Mutations in a nanobody designed against a bacterial response regulator

The target is a response regulator from Actinomycetota, or possibly one domain of it: MNVLVADDDEDIRFVVSALLSRRGWSVTTTTSGEETIATLREASFDVLVLDQNMPPGSGLEVADDLRGRGDQTPIVLFTGFSATLDRARTESAGVVVMEKTDVTSLADEVAALGGV

The starting nanobody, numbered sequentially along its chain, is: EVQLQASGGGLVQAGGSLRLSCAASGRDAVLVSVAWFRQAPGKEREFVTAIKMSRGDASYTDSVKGRFTISRDNAKNTVYLEMNSLKPEDTAVYYCATRLNLLGGLSPRPEDYDYWGQGTQVTVSS

Predicted starting complex, target first:
Amino acid sequence: MNVLVADDDEDIRFVVSALLSRRGWSVTTTTSGEETIATLREASFDVLVLDQNMPPGSGLEVADDLRGRGDQTPIVLFTGFSATLDRARTESAGVVVMEKTDVTSLADEVAALGGV
Amino acid sequence: EVQLQASGGGLVQAGGSLRLSCAASGRDAVLVSVAWFRQAPGKEREFVTAIKMSRGDASYTDSVKGRFTISRDNAKNTVYLEMNSLKPEDTAVYYCATRLNLLGGLSPRPEDYDYWGQGTQVTVSS
């Protein structure tokens, strides 16, 4: 399984990459919404784990770019600010919202979304 | 589920040294930050030190600064506590604990930690 992890925080990238790599998965990281959109134009992944606030750009902007191109790649929006997200917006973008306050459930959700 | 194993305790004379280990196991075992707490008989569990696994930032309670050093080995998923210049008041059961909240900092509060190892006894004789 190939997973993209996008987050502007080095600590978050470190922990999430370690967690997912323990499952034997390939992990690619990006640091911003713009970098993520550029990466997704050149490569495909089985699941995306996206932070919301990663300037320049955001996780939902990445999702909008993909969905606007007809790309249905599963997305986890992995955020510390889920209470500030517009639920209608996240539902229309087809993302699963998960919180950074409990990282251990992330690997199981990525596995389920990736079909493993 | 994270399982922690603390080891390396023992009996040592005052002025001596010990090295404790805290190793994590489990398929999804990930260490965000790790703390050592200690508990002497009849006392409440107290904070000793903590480390962030990503960058190695560390915090120490005042009574151990300069004597204790926490370190990590991310490849082995293990944290170490090097204890030098040990004193009888360092006698306690030492516990390691890990925190899964990615947004939290290093915390001295036991209630902020999600998984706890079984303790290892450190006894410092005079």

None of these binders has been made or assayed, so every structure and binding effect is a prediction.

1. The first mutation is D28G in CDR1, where the aspartate rests against target L19 and forms a salt bridge with target R23, although it lies near the like charge of target D108. The modelled interaction gets weaker. Glycine only grazes L19, and binder R27 stops packing against R23. The salt bridge and packing seem to outweigh any repulsion from D108.

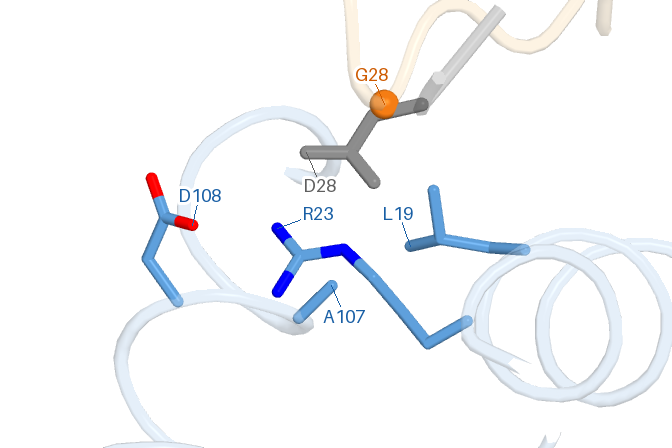
D28G near target L19, R23 and D108, with the old side chain gray, the new one orange and target residues blue. Dashes in these pictures mark polar contacts in a single prediction; only those that persist from model to model count as bonds in the text.

2. M53L replaces a CDR2 methionine that just brushes target F14. Predicted binding is essentially unchanged, and methionine stays. Leucine makes the same marginal contact, which suggests that neither side chain contributes much.

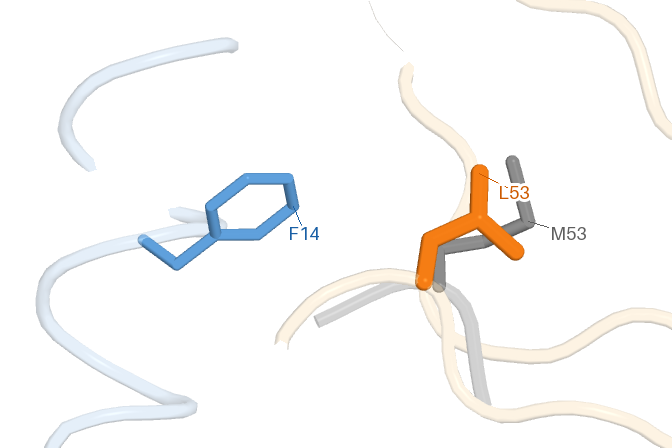
M53L beside target F14.

3. In CDR3, L100K changes a leucine that packs against target T104. The modelled interaction strengthens, and this becomes the best design so far. Lysine keeps that contact and adds packing and a salt bridge with target D102, plus a backbone hydrogen bond with target V103. Binder Y115 also reaches T104, and binder R55 pairs with target E10. Placing a positive charge beside D102 is the likely benefit.

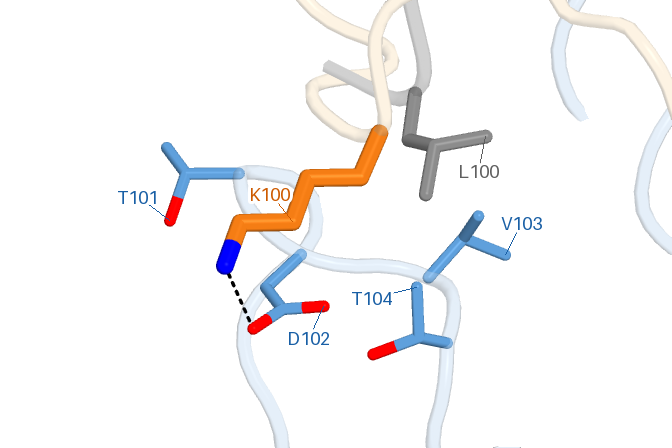
L100K with target D102, V103 and T104.

4. L102Q alters a CDR3 leucine that sits among target I12, V15, F78, K100 and V103 and shares a backbone hydrogen bond with that lysine. The modelled interaction becomes far weaker. The nanobody can no longer be placed reliably, probably because a polar amide is poorly suited to this largely hydrophobic pocket.

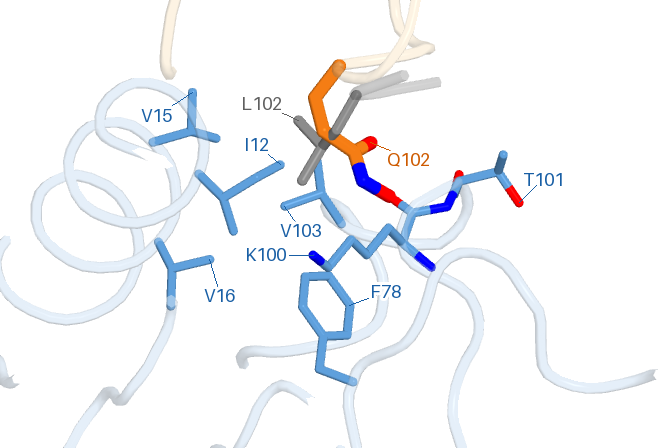
L102Q among target I12, V15, F78, K100 and V103.

5. This step combines S54G with L102R. The CDR2 serine hydrogen-bonds to target D11 and packs against D11 and F14, while the leucine fills the pocket. Predicted binding is much weaker, and no dependable pose emerges. Burying a charge in the pocket is a plausible cause, but its effect cannot be separated from the loss of the serine.

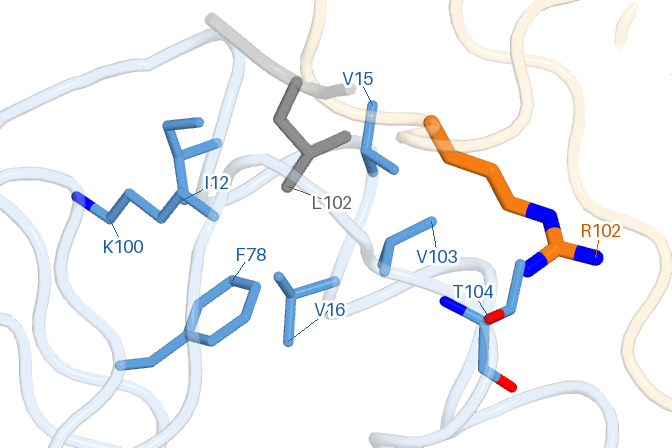
L102R laid onto the earlier design's pose, with target I12, V15, F78 and V103.

6. R55H replaces a CDR2 arginine that forms salt bridges with target E10 and D11. The modelled interaction holds about level, so arginine is retained. Histidine hydrogen-bonds to both carboxylates and lies against E10, apparently compensating for the lost ion pairs.

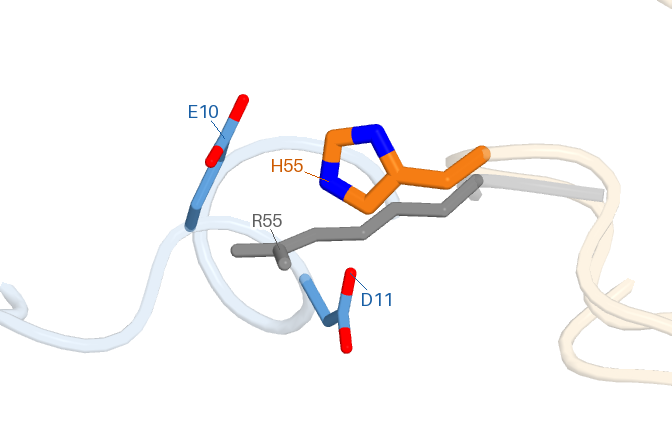
R55H facing target E10 and D11.

7. V32N and R109P are introduced together. The CDR1 valine lightly touches target V15, and the CDR3 arginine has no persistent target contact. The modelled interaction gets stronger, and both mutations are carried forward. Asparagine packs against V15, while proline makes no lasting contact. Binder V30 gains target A18, and binder N101 gains a backbone hydrogen bond with target T101, although binder L102 and L103 lose packing against target K100 and G80, respectively. The loops may settle differently, but neither mutation can be credited alone.

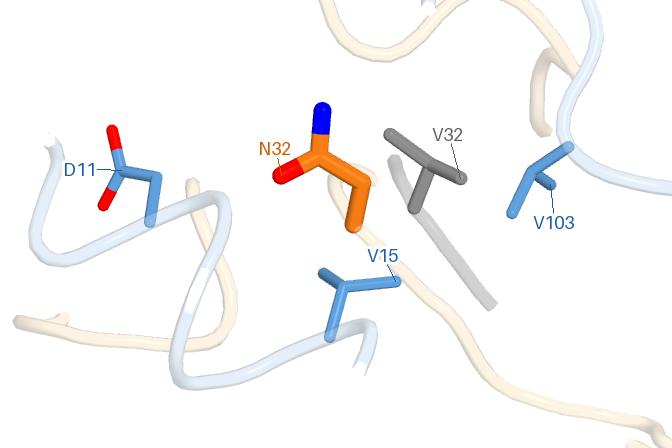
V32N near target D11, V15 and V103.

8. L103I exchanges a CDR3 leucine resting on target K100 for its isomer. There is no appreciable change in predicted binding, and leucine remains. Isoleucine keeps that contact and adds target G80, but the backbone bond between binder N101 and target T101 disappears, so gain and loss may cancel.

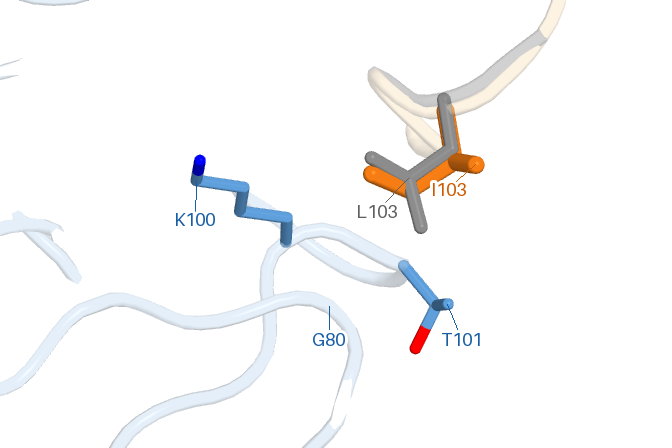
L103I with target G80, K100 and T101.

9. L31I and L103F change a CDR1 leucine that skims target F14 and V15 and the CDR3 leucine against target K100. Together they greatly weaken the modelled interaction. Isoleucine only brushes F14, while phenylalanine moves onto target I12, V15 and V103, and binder K100 loses its salt bridge with target D102. The ring may compete with binder L102 for the pocket, though L31I could also contribute.

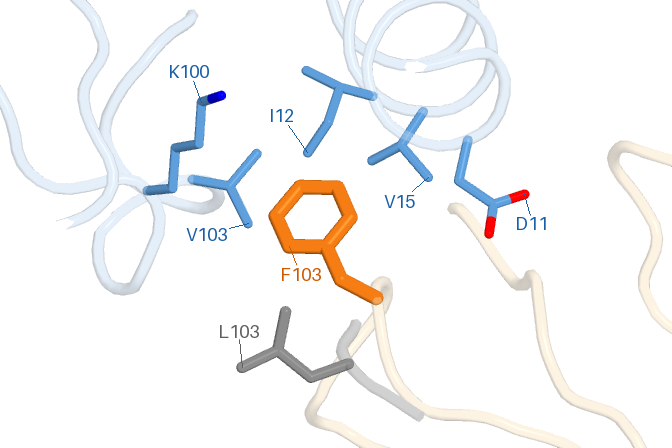
L103F near target I12, V15 and V103, with the old binder laid onto the new pose.

10. N101R replaces the CDR3 asparagine that meets target T101 through packing and a backbone hydrogen bond. Predicted binding weakens sharply. Arginine finds no stable partner and the pose shifts, with binder L103 moving onto target I12 and V15 and binder N32 leaving V15. The asparagine probably helps hold the loop in register.

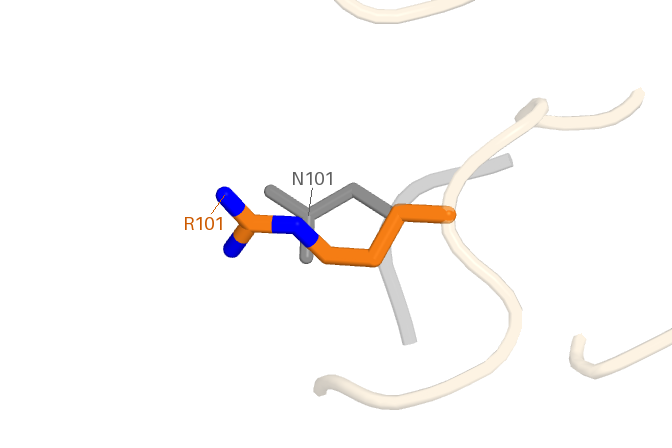
N101R with the old binder laid onto the new pose and no target residue near enough to draw.

11. K100L restores the original leucine in place of the lysine that engages target D102, V103 and T104. The result is a weaker modelled interaction. Leucine packs against D102 and T104 but lacks both the salt bridge and the backbone bond, supporting the inference that these polar contacts explain step 3.

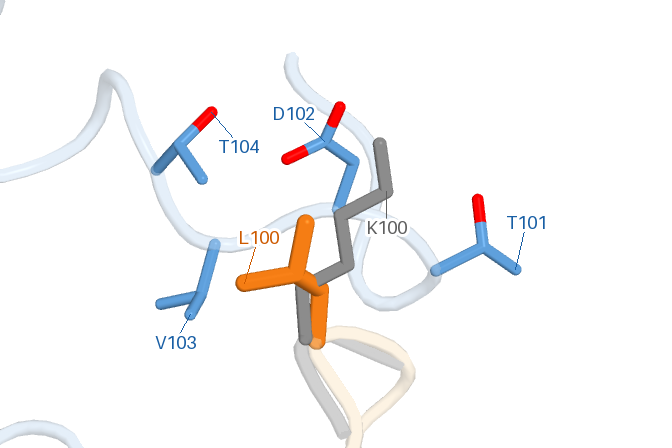
K100L with target D102, V103 and T104.

12. D28S puts a small polar residue where aspartate contacts target L19 and R23. The modelled interaction weakens. Serine makes only glancing contact with target L19 and T104, and its neutral hydroxyl appears unable to replace the charge pairing with R23.

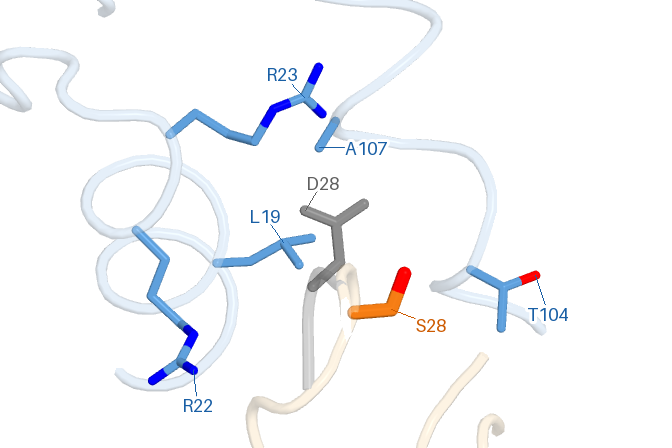
D28S near target L19, R23 and T104.

13. L102Q is now applied to the design carrying V32N and R109P, in which the leucine contacts target I12, V15, F78 and V103. Predicted binding is again far weaker. Glutamine retains only V15, and binder K100 loses its bonds to target D102 and V103. The buried leucine thus seems to anchor the neighbouring part of CDR3 as well.

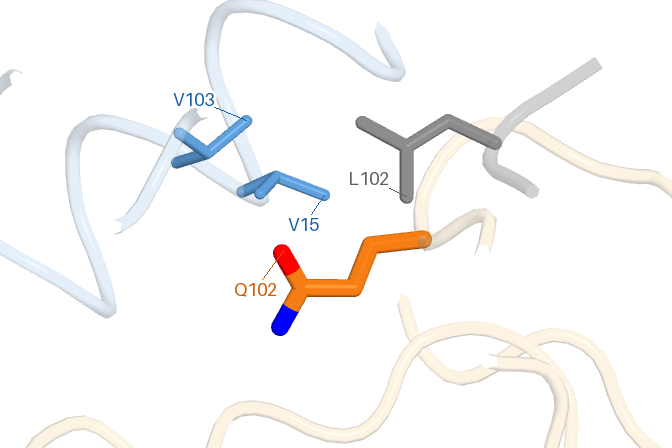
L102Q near target V15 and V103, with the old binder laid onto the new pose.

14. D28F substitutes an aromatic ring for the aspartate beside target L19 and R23. This gives a weaker modelled interaction. Phenylalanine scarcely reaches target L19, T104 and D108. Since glycine, serine and phenylalanine all forfeit the salt bridge and close packing, aspartate's charge and fit probably matter more than bulk.

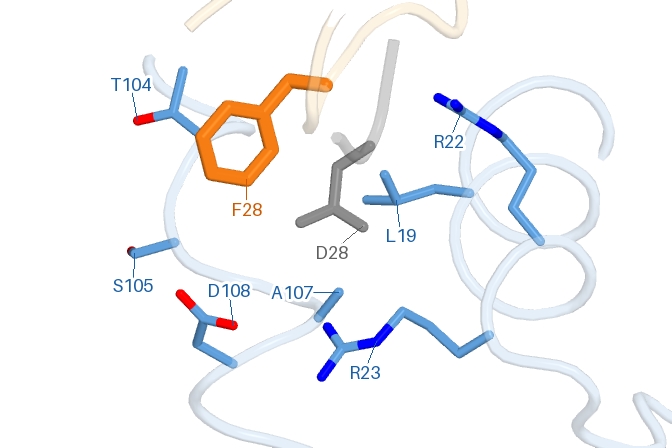
D28F near target L19, R23, T104 and D108.

15. S54L replaces the serine that hydrogen-bonds to target D11 and lies against target F14. The modelled interaction grows stronger, and the mutation joins the best design so far. Leucine gives up the hydrogen bond but packs against target E10, D11 and F14, while framework N74 of the binder loses contact with F14. Covering the ring and the aliphatic parts of the acidic side chains seems worth more than the hydroxyl.

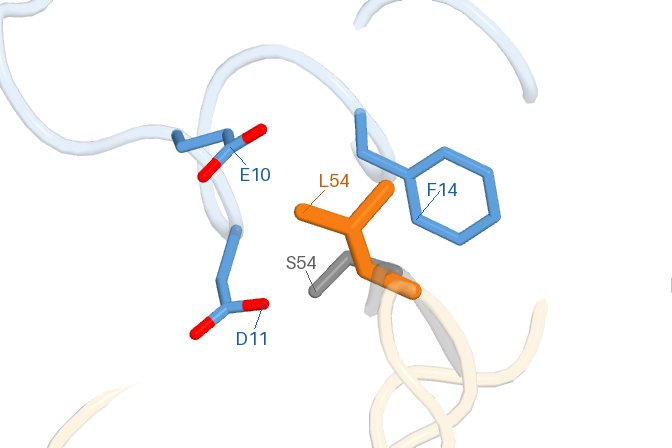
S54L against target E10, D11 and F14.

16. G26D and A29Y both fall in CDR1, where the glycine backbone hydrogen-bonds to target R22 and the alanine grazes it. A much weaker modelled interaction follows. Aspartate has no sustained contact, and although the tyrosine backbone bonds to R22, binder R27 and D28 lose their packing against target R23 and L19, respectively. Either lost glycine flexibility or added bulk could be distorting the loop.

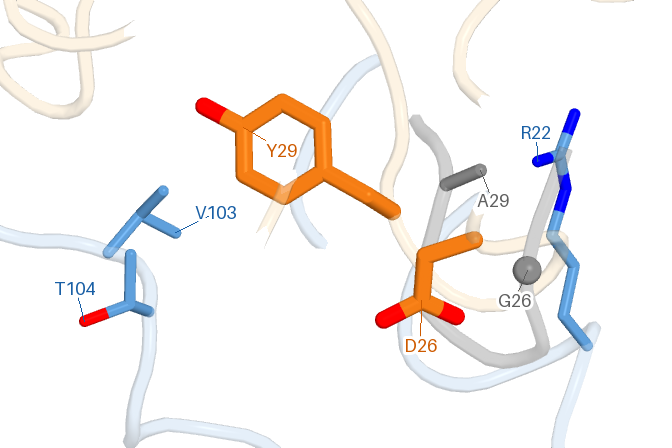
G26D and A29Y with target R22, V103 and T104.

17. L102W and L103V change the pocket leucine and its neighbour, which rests on target K100. Predicted binding becomes far weaker. Valine keeps its contact, but tryptophan lies on target V15, V16, L19 and V103, losing I12, F78 and the backbone bond to target K100. The salt bridge from binder K100 to target D102 also breaks. Tryptophan is probably too large for the pocket, although its effect is not isolated.

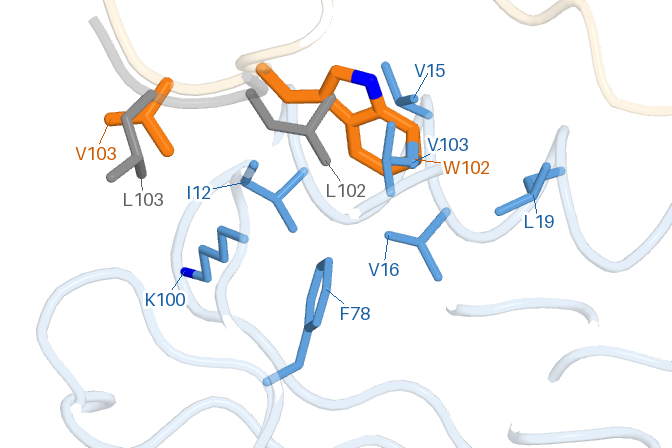
L102W and L103V with target I12, V15, L19, F78 and K100.

18. V30L lengthens a CDR1 valine seated against target V15, A18, L19 and R22. The modelled interaction weakens greatly. Leucine keeps all but R22, whose hydrogen bonds to the backbone of binder G26 and R27 give way to bonding with binder A29. The longer side chain may push the loop out of its close fit along the helix.

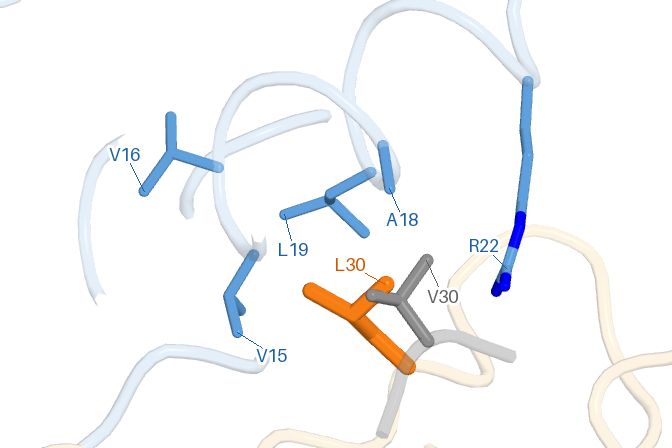
V30L against target V15, A18, L19 and R22.

The best design overall carries V32N, S54L, L100K and R109P. Its interface is confidently predicted, and its modelled interaction is far stronger than that of the starting nanobody.

Its sequence is: EVQLQASGGGLVQAGGSLRLSCAASGRDAVLNSVAWFRQAPGKEREFVTAIKMLRGDASYTDSVKGRFTISRDNAKNTVYLEMNSLKPEDTAVYYCATRKNLLGGLSPPPEDYDYWGQGTQVTVSS

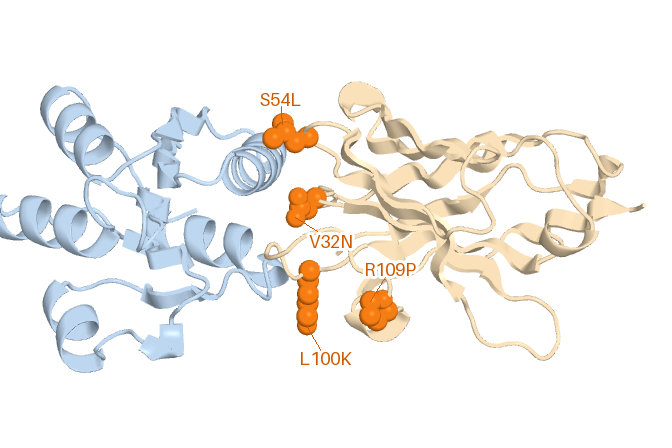
The final complex, with the target pale blue, the binder pale orange and side chains that differ from the start as orange spheres.

Against this target, the predictions favor leucine at binder position 102, filling the pocket formed by target I12, V15, F78 and V103. Complementary charges flank this anchor: binder K100 meets target D102, binder D28 meets target R23, and binder K52 and R55 meet target D11 and E10, with histidine about as suitable at 55. The models also prefer leucine at 54 over target F14, compact valine at 30 and asparagine at 101, and accept leucine or isoleucine at 103. Binder N32 and P109 are supported only as a pair. The predictions argue against removing the charge at 28 or 100, leucine at 30, arginine at 101 and glutamine at 102. Less certainly, because the mutations come in pairs, they also disfavor charge at 102, aromatic rings at 102 or 103, and larger residues at 26 and 29.